Tuning a minibinder against a spider MADF domain

The binder covered a largely helical surface of a MADF domain-containing protein from Araneoidea spiders. Rich in arginine and lysine, this surface also took in a leucine, a tryptophan from a nearby loop and the start of the chain. All structures and binding outcomes here came from computation, not experiment.

Target sequence: MINSETLIALVHSNPELWDVGNMNYPNKSRRLKAWVCIAEKLGVTVEAAKSRWTNLRDLFRRELKKTLRMVKETGDPNAHEPRWRHFKSMLYLKDQMAKYETANCLQYDESLYPQTILGEP

Starting binder, 90 residues: NPSKKERHAREDLAEVERFFERAERRLLRMIRSGRLDPSFLDDLAAAFEDVLEFVSGDEYADSPELERRRIALVERAERRKAEAERLAAQ

Each mutant was built on the best design so far, called the parent sequence, and compared with it. Swaps were always in the binder.

The first mutant changed F to W at position 19 and A to V at position 46, where the old residues lay against target L59 and R52, respectively. Predicted binding was on par with that of the parent sequence, which was retained. Both contacts survived and W19 also reached target L118, while binder E15 lost its salt bridge to target K65. Both sites seemed to tolerate extra bulk.

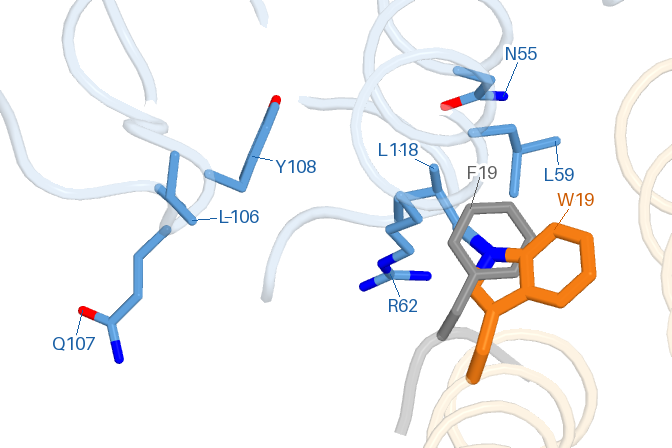
F to W at position 19 near target L59 and L118, with the old side chain gray, the new one orange and target residues blue. Each close-up shows one of several predicted models, with close polar atoms joined by dashes; a bond that most other predictions lack is treated as absent in the text.

Next came S to I at position 39 and D to K at position 43. S39 had grazed target V44 and A48, while D43 hydrogen-bonded to target S51 and rested against R52. Against the parent sequence, the pair sharply lowered predicted affinity and was discarded. No reliable complex emerged. Lysine beside arginine may have been repulsive, though the swaps were not separated.

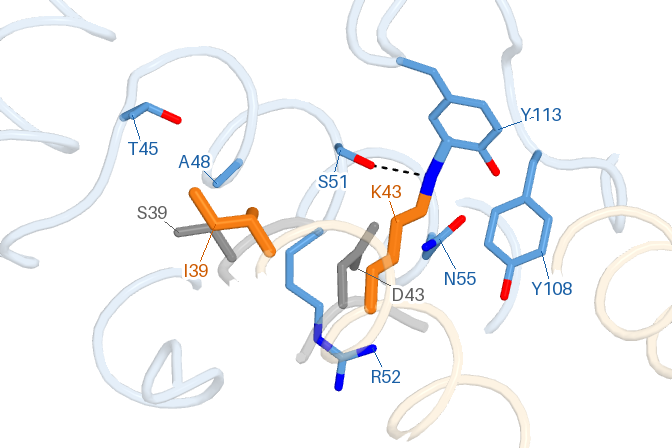
The swaps at positions 39 and 43, with target A48, S51 and R52.

R to Y at position 26 replaced a first-helix arginine that only brushed target L118. This produced looser predicted binding than the parent sequence and was dropped. The tyrosine lay against target Y113, I117 and L118, so the added contacts did not explain the decline.

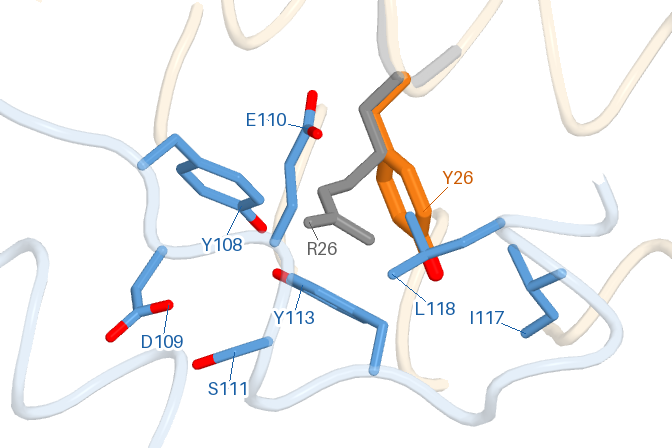
R to Y at position 26, with target Y113, I117 and L118.

Another mutant combined M to N at position 30 with E to K at position 53. M30 had no lasting target contact, whereas E53 lay against target W84 and R85, holding R85 by a salt bridge and a backbone hydrogen bond. Predicted binding dropped steeply, and neither swap was kept. The binder had no dependable placement, possibly because of the charge reversal, though either swap could have contributed.

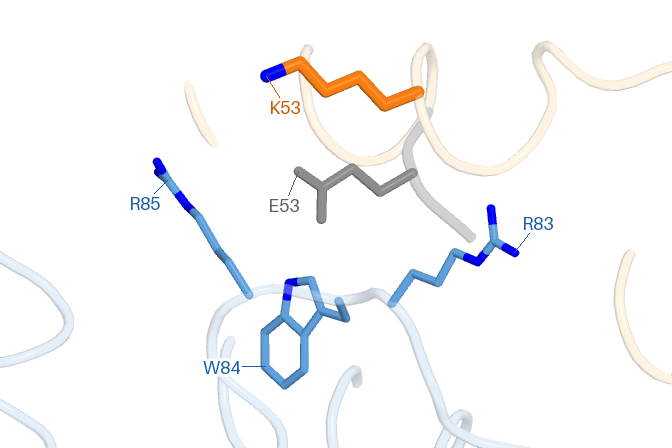
E to K at position 53, with target R83, W84 and R85.

R to H at position 35, in a loop, and L to I at position 44, in the second helix, replaced residues without stable target contacts. Introducing them gave no real shift in predicted binding, so the parent sequence stayed. The binder moved on the target, but neither new residue engaged it.

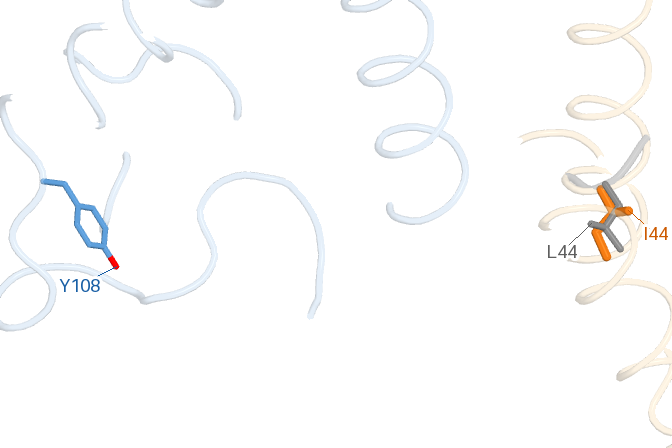
L to I at position 44, with target Y108.

E to K at position 53 was then tested alone, again replacing the partner of target R85. Predicted binding was far worse than that of the parent sequence, and the swap was rejected. No credible pose was found. This swap was thus damaging by itself, probably because it turned attraction to R85 into repulsion.

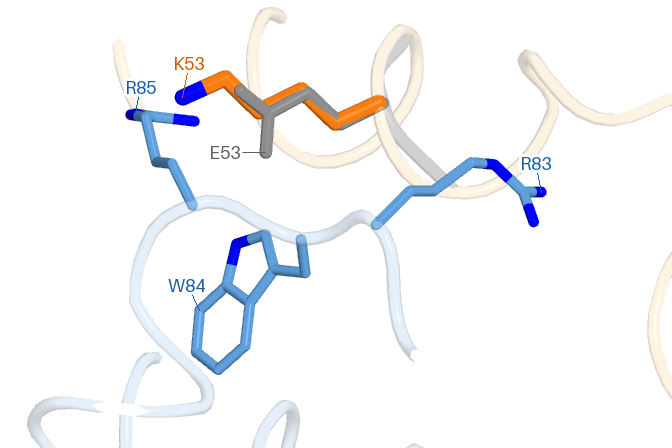
E to K at position 53, overlaid on the parent's pose, with target R83, W84 and R85.

H to D at position 8 came with F to R at position 54. H8 had touched target R69 and hydrogen-bonded to E73; F54 had nestled against target L59, E63 and W84, with a backbone hydrogen bond to R83. Together the swaps greatly lowered predicted affinity and were set aside. The pose became uncertain. Acid near E73 or charge in a partly hydrophobic site could each have been responsible.

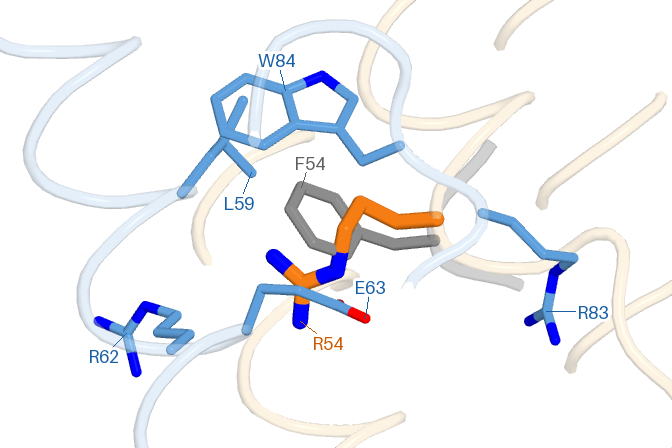
F to R at position 54, with target L59, E63, R83 and W84.

R to M at position 32 was paired with D to N at position 42. R32 had no regular partner, while D42 touched target M1 and hydrogen-bonded to its backbone. The pair produced looser predicted binding, leaving the parent sequence unchanged. M32 made no steady contact, and N42 still touched M1 but lacked the hydrogen bond. Binder H8 also lost its bond to target E73, and either loss may have mattered.

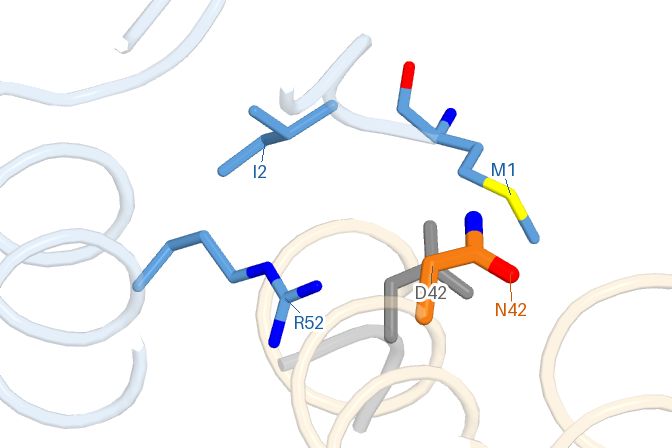
D to N at position 42, with target M1, I2 and R52.

F to V at position 40 removed a ring that sat against target E47, A48 and I117. Predicted binding dropped, and the swap was abandoned. Valine made no lasting contact, the binder shifted, and its H8 again lost the bond to target E73. Valine was probably too short to reach this patch.

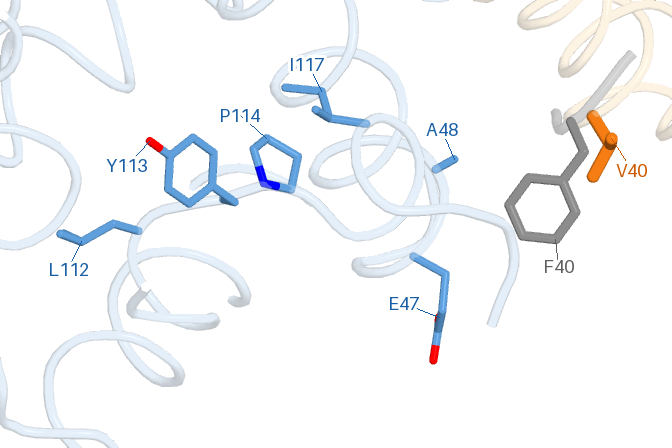
F to V at position 40, with target E47, A48 and I117.

E to G at position 15 removed the first helix's salt bridge to target K65. The result was a large improvement in predicted binding, and this mutant became the parent sequence. G15 only grazed target R62, but binder F40 gained contact with target S51, and binder D50 with target W84. Losing the side chain may have let the helices settle more favorably, even though binder R18 now approached the like-charged R62.

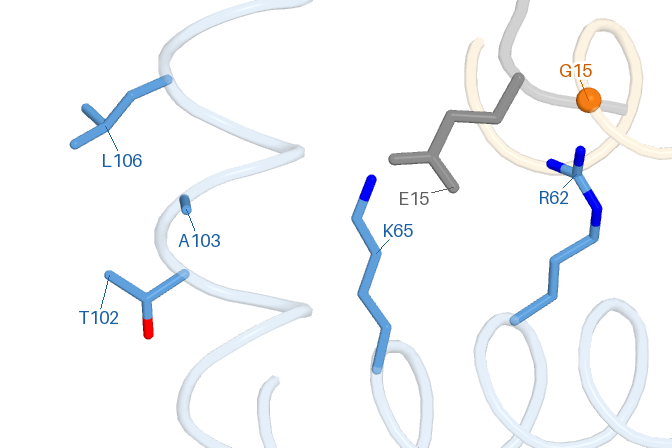
E to G at position 15, with target R62 and K65.

V to P at position 16 accompanied R to L at position 18; both old residues sat near target R62, V16 barely touching it. Predicted binding was far worse than that of the parent sequence, so both were dropped. Neither new residue held a target contact, and binder F40 left target S51. Proline may have disrupted the helix, masking any benefit from removing the like charge.

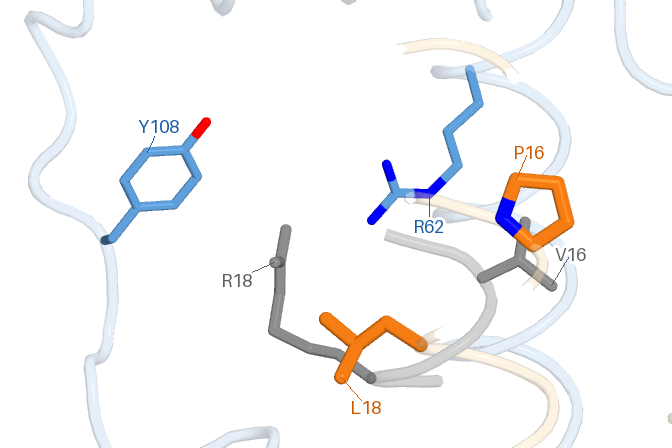
The swaps at positions 16 and 18, with target R62 and Y108.

E to L at position 59 replaced a loop residue that formed salt bridges with target K66 and R83. Relative to the parent sequence, it sharply lowered predicted affinity and was not kept. Leucine merely leaned on K66. Binder D12 and F54 gained contacts, but these apparently could not replace the charge pairing.

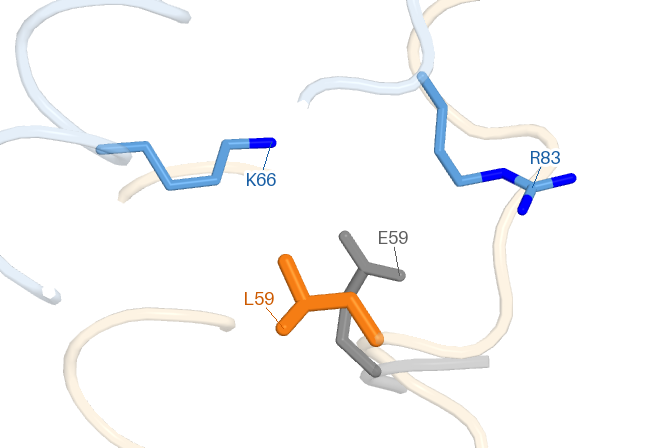
E to L at position 59, with target K66 and R83.

G to K at position 15 put a side chain where glycine had skimmed target R62. This produced much looser predicted binding, and glycine stayed. No trustworthy complex was obtained. Since glycine outperformed both glutamate and lysine, space was probably limited here, with positive charge near R62 a further liability.

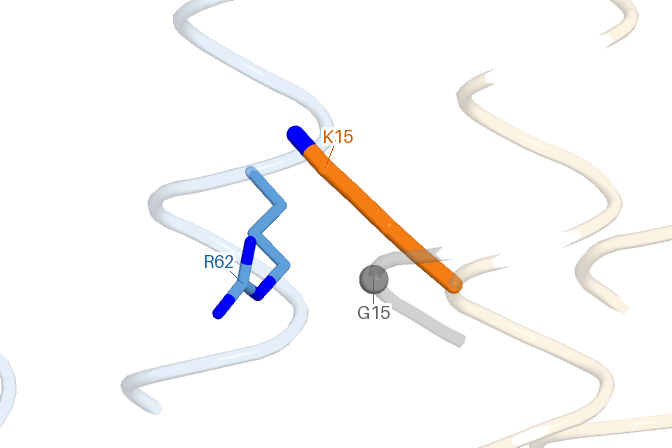
G to K at position 15, with target R62.

A to N at position 23 altered a first-helix residue with no consistent target contact. Predicted binding rose, and the swap joined the parent sequence. N23 hydrogen-bonded to target N55, although binder F40 lost contact with target S51. The amide, able to both donate and accept hydrogen bonds, likely suited its asparagine partner.

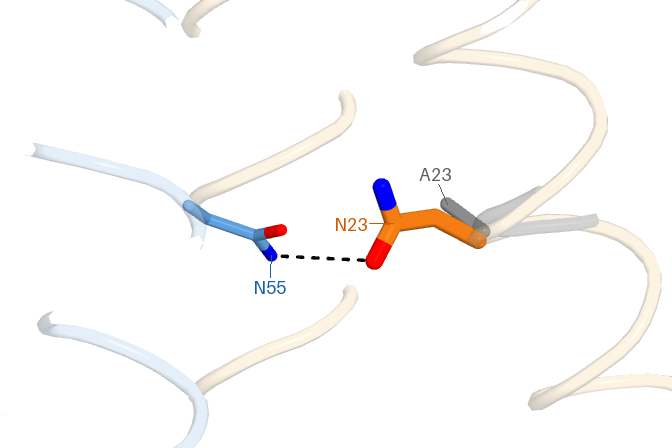
A to N at position 23, with target N55.

F to L at position 40 was combined with F to I at position 54. F40 had rested on target E47 and A48, and F54 on target L59, E63 and W84. Introducing both gave an improvement in predicted binding, and they were carried forward. The new residues preserved those contacts and the backbone bond to target R83. Binder E49 replaced D50 in pairing with target R85, and binder E59 lost its bridge to target K66. Slimmer hydrophobic side chains may have fitted better, but neither could be credited alone.

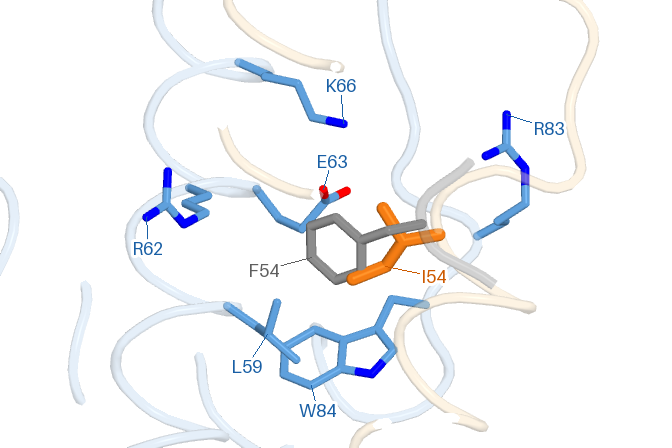
F to I at position 54, with target L59, E63, R83 and W84.

A to K at position 47 enlarged a second-helix residue that lightly touched target R52 and N55. Predicted binding was far worse than that of the parent sequence, and alanine remained. K47 hydrogen-bonded to target S51 and pressed against N55, while binder R26 and R22 lost their respective bonds to those residues. The lysine probably crowded out existing partners.

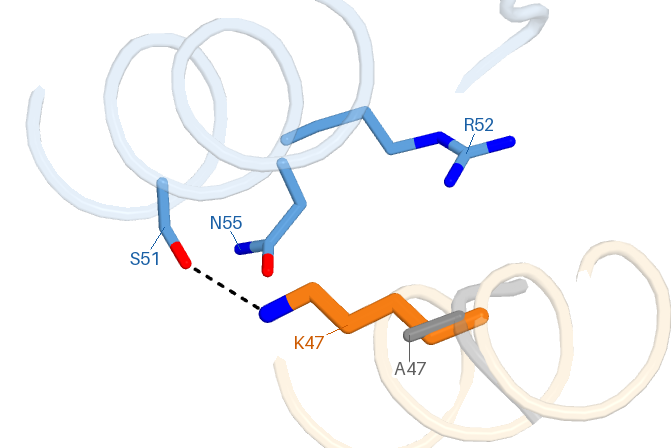
A to K at position 47, with target S51, R52 and N55.

The best design therefore carried G15, N23, L40 and I54. It had a confidently modelled interface and was predicted to bind far better than the starting binder.

Final sequence: NPSKKERHAREDLAGVERFFERNERRLLRMIRSGRLDPSLLDDLAAAFEDVLEIVSGDEYADSPELERRRIALVERAERRKAEAERLAAQ

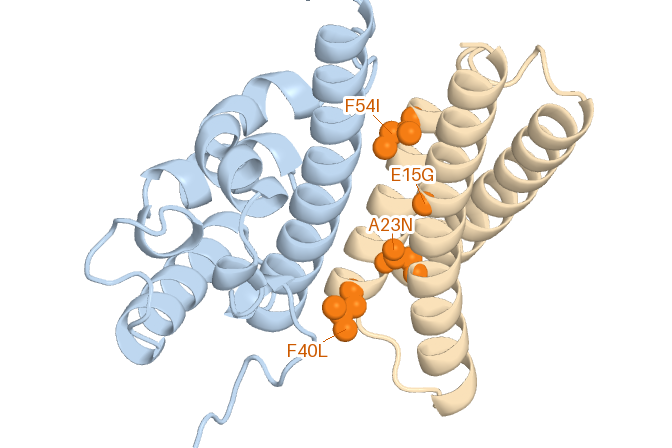
The final complex, with the target pale blue, the binder pale orange and the changed side chains as orange spheres.

For this target, the predictions favored acidic binder residues facing the basic surface, most clearly E53 at target R85 and E59 at target R83. Paired swaps offered weaker support for binder D42 at target M1 and D43 at target S51 and R52. They also favored hydrophobic side chains at binder position 40, longer than valine, over target E47 and A48, and at position 54 against target L59 and W84. Binder positions 15 and 47 did best small, while N23, R22 and R26 supplied hydrogen bonds to target N55 and S51. The predictions argued against lysine near the target's arginines, tyrosine at binder position 26 and, less certainly, proline within the first helix.